# Substitutions in a minibinder against a Chitinophagaceae thioredoxin domain-containing protein

The target was a thioredoxin domain-containing protein from Chitinophagaceae, possibly just one domain of it. All structures and outcomes here were computed, and none was measured in an assay.

Target sequence: MRKTLSFICVLVATINCSAQTQVPSAAEVLKPVYAKAAKENKNVLLIFHASWCVWCRKMDSSLHDNAVKPLIDKNYVTTHLSVYESDNKKELENAGALEMLTKLGGADLGIPYWVVLDKNGKLLADAQNKPGENSGCPATEEEVAHFISVLKKTSSLTEPQLKVIEKRFRVNDQ

Starting design: QSPEVREAKRKMKRIFRKMKKLVERMRQNPSGKEAQEIIFAGARLDRRGFRLVRKYRKKLTPEEYQQFARRLMELQQEVAQ

The 81-residue binder met the target with its second and third helices. Helix 2 lay against the target's helical V54 and W55, reached loop residues L109, G110 and G132 to N134, and formed salt bridges with E143. Helix 3 touched the target's loops at W52, Y84, S86 and D108.

Every substitution was made in the binder. Each variant was compared with the parent sequence, meaning the best design up to that point.

## Variant 1: M73A

M73, in helix 3, packed against the target's W52 and Y84. Shortening it to alanine sharply decreased predicted affinity. The variant had no reliable placement on the target, probably because a methyl group cannot fill the space beside those aromatic rings.

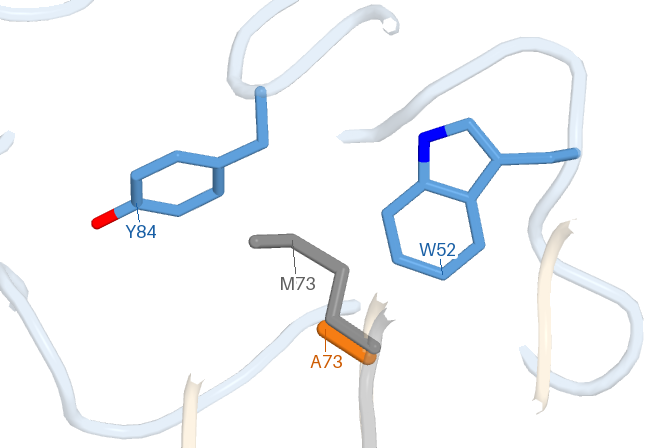
M73A laid onto the parent's pose near W52 and Y84, with the old side chain gray, the new one orange and target residues blue. In every panel, a dashed line is a polar contact in that particular model; a bond that most other predictions lack is treated as absent in the text.

## Variant 2: R44Q, R47V, R54N

In helix 2, R44 grazed the target's Q174, and R47 rested on its W55 while pairing with E143. Binder R54 lay against target E133, hydrogen-bonded to the N134 backbone and also paired with E143. The combination was strongly disfavored by the calculation, and no dependable pose emerged. Losing positive charge near E143 may have mattered, but no single substitution could be blamed.

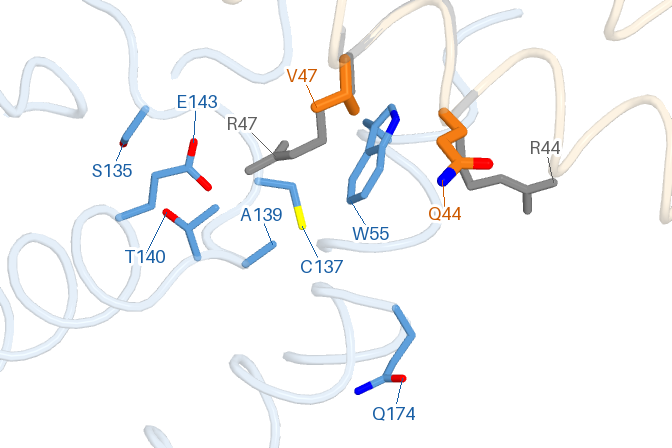
R47V and R44Q laid onto the parent's pose, near target W55, E143 and Q174.

## Variant 3: R47E

Here R47, the partner of target W55 and E143, was changed alone. Glutamate was predicted to impair binding severely and left the pose uncertain. Reversing the charge likely turned attraction to E143 into repulsion.

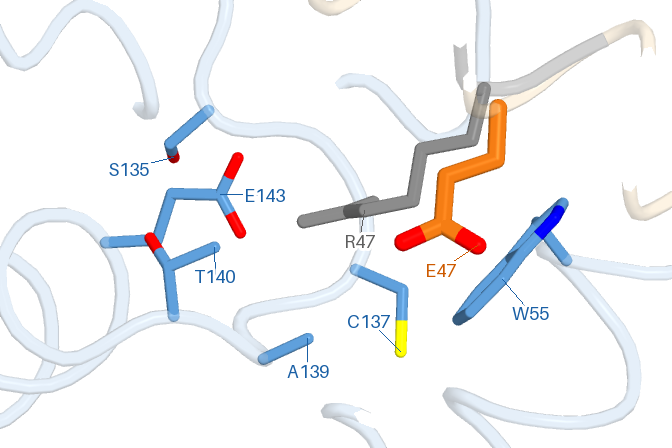
R47E with target W55, C137 and E143.

## Variant 4: Q66N

Q66, in helix 3, packed on the target's D108 and hydrogen-bonded to it. With asparagine, predicted binding was weaker. N66 only brushed target D108 and L109, suggesting that the shorter side chain lacked the necessary reach.

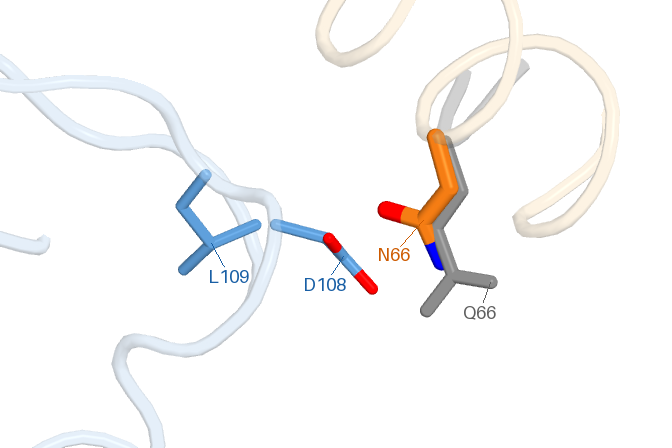
Q66N near target D108 and L109, with the old binder laid onto the new pose.

## Variant 5: Q66M

The same glutamine, with its hydrogen bond to target D108, became methionine. Predicted affinity was essentially unchanged, although M66 hardly contacted D108. The hydrogen bond thus seemed dispensable, and length may have mattered more than polarity.

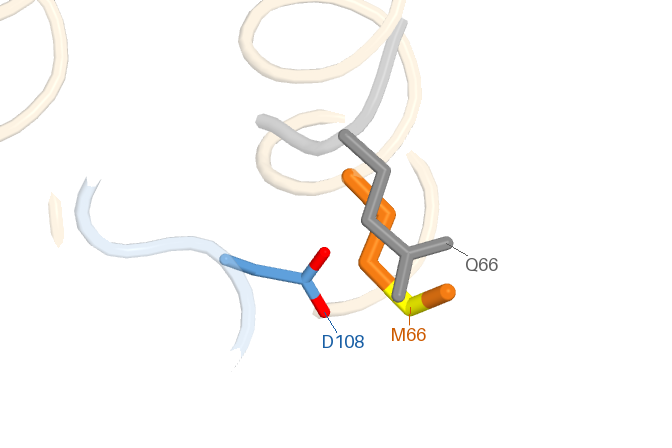
Q66M beside target D108.

## Variant 6: A43T

A43, in helix 2, sat against the target's V54 and made a backbone hydrogen bond with its W55. Threonine was predicted to destabilize the complex, and the binder could not be placed with confidence. A branched side chain may have crowded this close approach.

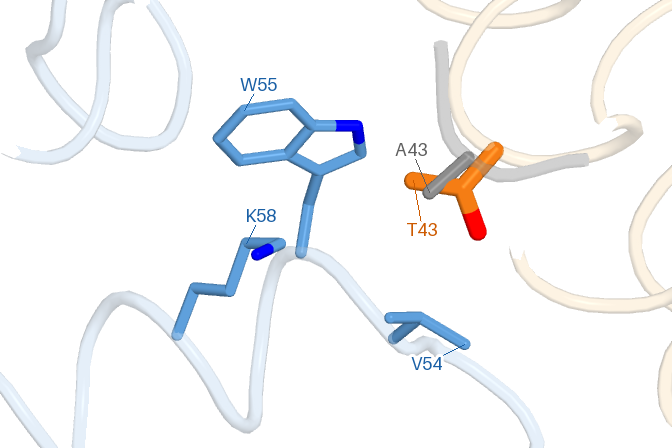
A43T with target V54, W55 and K58.

## Variant 7: M73Y

Tyrosine replaced the methionine that lay against target W52 and Y84. Predicted binding was much weaker, with no trustworthy pose. Taken with M73A, this suggested a space suited to a flexible, medium-sized side chain, which a rigid ring fitted poorly.

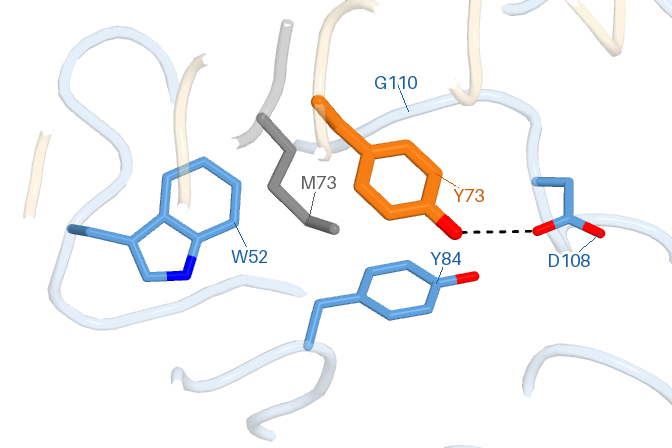
M73Y among target W52, Y84, D108 and G110.

## Variant 8: R51N

R51, in helix 2, formed a salt bridge with the target's E143. Asparagine left predicted binding about the same. N51 made only marginal contact with E143, so this bridge appeared expendable, perhaps because binder R47 and R54 could still balance the charge.

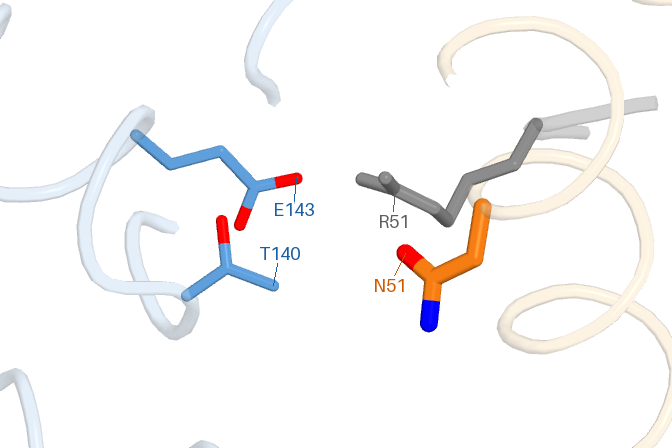
R51N near target T140 and E143.

## Variant 9: A43F, R44L, D46V

Binder A43 contacted target V54 and W55, while R44 and D46 lightly touched target Q174 and W55, respectively. Making all three more hydrophobic greatly decreased predicted affinity and gave no settled pose. Crowding by F43 would agree with A43T, though its effect was not isolated.

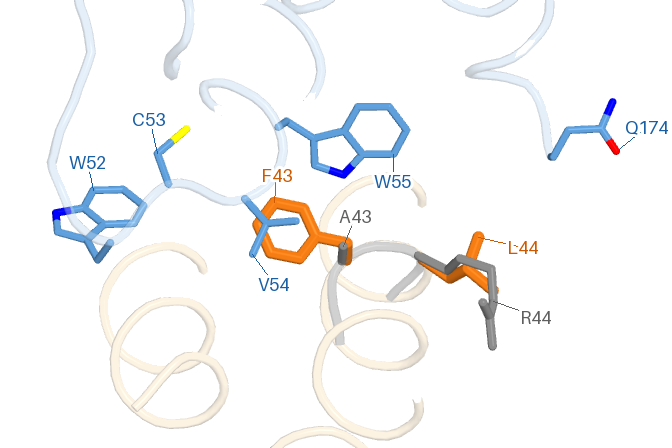
A43F and R44L laid onto the parent's pose, near target V54, W55 and Q174.

## Variant 10: R57K

Binder R57, in helix 2, lay on the target's G132. The calculation was largely indifferent to lysine. K57 contacted target G132 and E133, and binder R51 gained a salt bridge with target D173. Either long, basic side chain seemed adequate, and the parent sequence was retained.

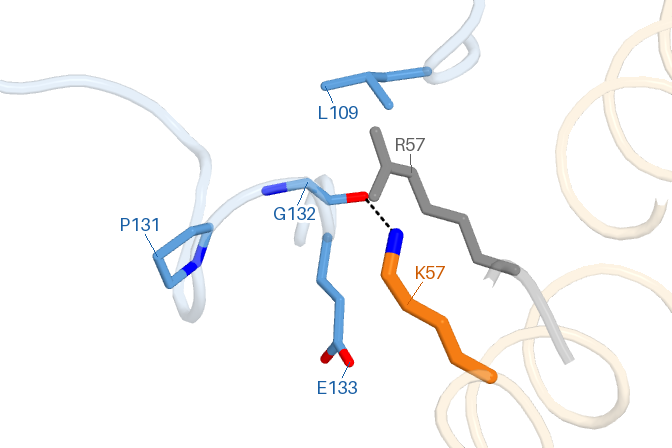
R57K with target P131, G132 and E133.

## Variant 11: Y65H

Y65, in helix 3, packed on the target's D108 and hydrogen-bonded to its backbone. Histidine produced a large increase in predicted affinity, and this variant became the parent sequence. H65 merely skimmed target D108 and L109, but binder A69 and R70 now packed against D108. The smaller ring may have let the helix settle closer to that loop.

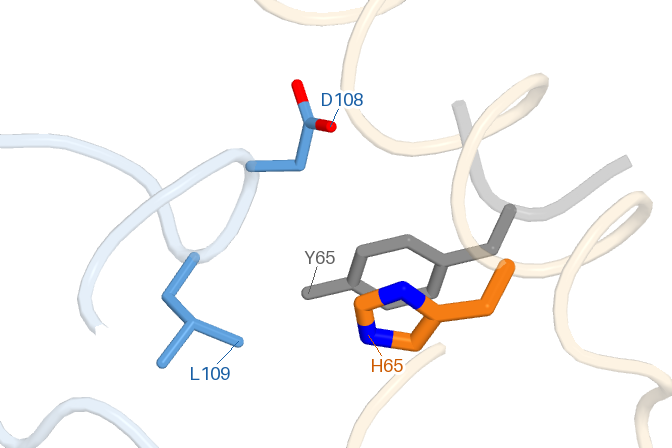
Y65H beside target D108 and L109.

## Variant 12: R47Q, R57K, E74K

In the new parent sequence, R47 contacted target W55, hydrogen-bonded to the C137 backbone and paired with E143. Binder R57 rested on target G132, and E74, in helix 3, had no consistent partner. Together the substitutions were predicted to impair binding. Q47 kept only the W55 contact, K57 stayed on G132, and K74 formed a salt bridge with target D87. The lost polar contacts at position 47 were a plausible, though unisolated, cause.

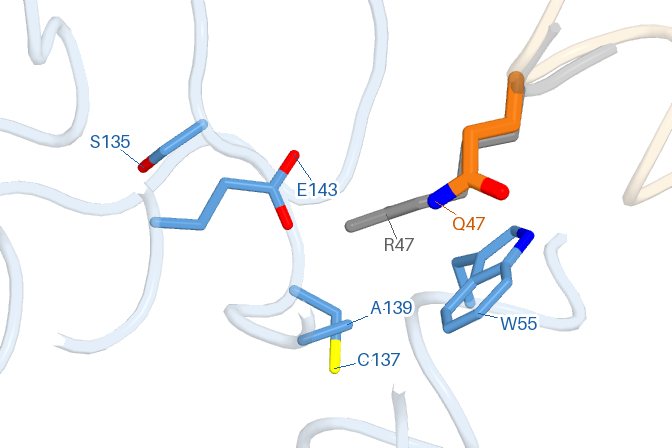
R47Q with target W55, C137 and E143.

## Variant 13: A80E

A80, near the end of helix 3, packed against the target's W52. Glutamate was heavily disfavored by the calculation. E80 still touched W52 and added a salt bridge with the target's R57, so the contacts did not explain the result. Partly burying a charge beside the tryptophan may have been costly.

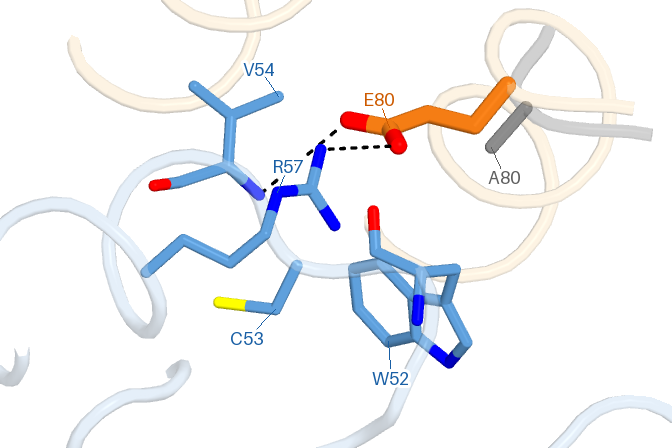
A80E with target W52, V54 and R57.

## Variant 14: R70K

R70, in helix 3, lay against the target's D108 and formed a salt bridge with it. Lysine was predicted to destabilize the complex substantially. K70 made no lasting target contact, and binder A69 also lost its packing on D108. Arginine's longer reach and broad guanidinium group probably mattered beyond charge alone.

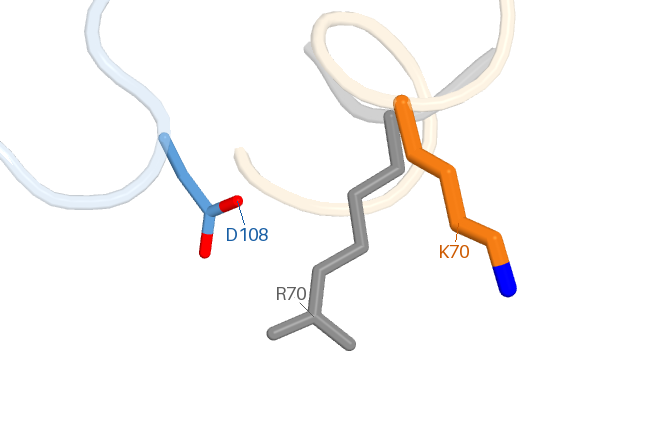
R70K near target D108.

## Variant 15: R54G

In the parent sequence, binder R54 packed on the target's E133 and paired with its charge. With glycine, predicted binding was much stronger, and the variant became the parent sequence. G54 scarcely touched target G132 and E133. At target D108, binder H65 gained packing, while Q66 lost its hydrogen bond and R70 its packing. These contacts did not clearly explain the gain, though removing bulk may have eased the fit against the E133 loop.

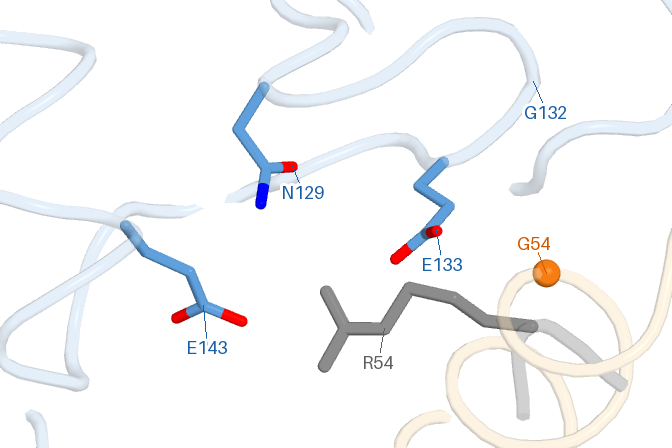
R54G with target G132, E133 and E143.

## Variant 16: R47K, G54P, K55Y

R47 engaged target W55, E143 and the C137 backbone. Binder G54 lay just within reach of target G132 and E133, and K55 grazed E133. Predicted affinity decreased steeply. K47 kept W55 and E143 but lost the backbone hydrogen bond, P54 packed on E133, and Y55 found no stable partner. Binder R57 came away from G132, as did H65 and A69 from D108. Proline may have distorted helix 2, but the three effects could not be separated.

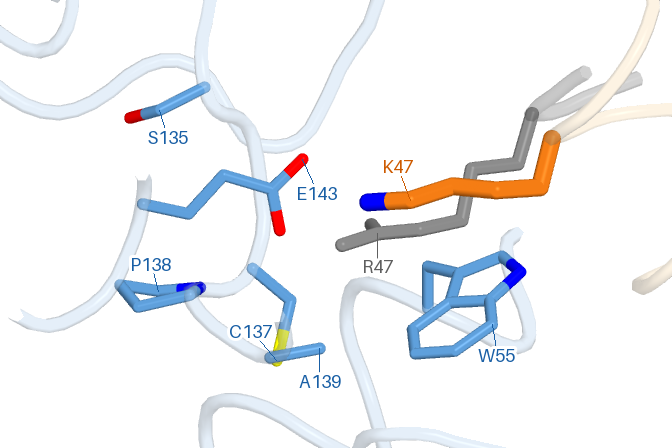
R47K with target W55, C137 and E143.

## Variant 17: R44Y, R57K, E74K

R44 brushed the target's W55, binder R57 packed on target G132 and hydrogen-bonded to the P131 backbone, and E74 had no regular contact. The set was predicted to improve binding and was carried forward. Y44 packed against target W55 and K58, K57 kept only G132, and K74 paired with target D87. The added aromatic packing and salt bridge could both have helped. Variant 12 shared the two lysines, but its different parent and its R47Q prevented assigning credit.

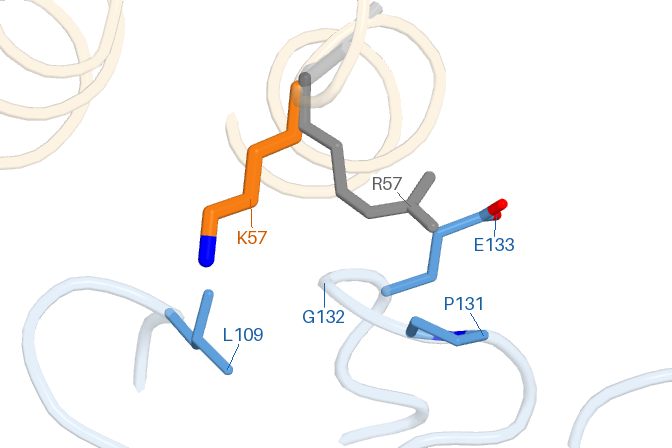
R57K with target P131, G132 and E133.

## The resulting design

Variant 17 was the best overall, carrying R44Y, R54G, R57K, Y65H and E74K. Its predicted binding was far stronger than the starting design's, and its interface was modelled with confidence.

Final sequence: QSPEVREAKRKMKRIFRKMKKLVERMRQNPSGKEAQEIIFAGAYLDRRGFRLVGKYKKKLTPEEHQQFARRLMKLQQEVAQ

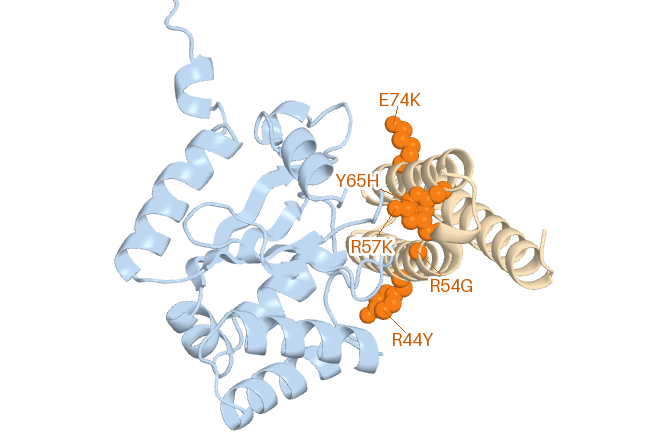
The final complex, with the target pale blue, the binder pale orange and side chains that differ from the start as orange spheres.

## What the predictions favored

On helix 2, the predictions favored a small alanine at 43 against target V54, and arginine at 47, which in the final model spanned target W55, E143 and the backbone of N134 and S135. Binder F40 on target V54 and F50 on target L109 and G110 added hydrophobic contact but were never varied.

On helix 3, they favored flexible methionine at 73 against target W52 and Y84, alanine at 80 beside W52, and arginine at 70 paired with target D108. Binder Q76 and Q77, also untested, packed on W52.

Less bulk was favored at two positions, with histidine at 65 and glycine at 54. Binder Y44 and K74 were favored only as part of a set. Positions 51 and 57 tolerated the single changes tried, and 66 accepted methionine but fared worse with the shorter asparagine.

The predictions argued against larger side chains at 43, acids at 47 or 80, lysine at 70, and alanine or tyrosine at 73. An extra salt bridge was no guarantee of stronger predicted binding, and both large gains came from making a side chain smaller.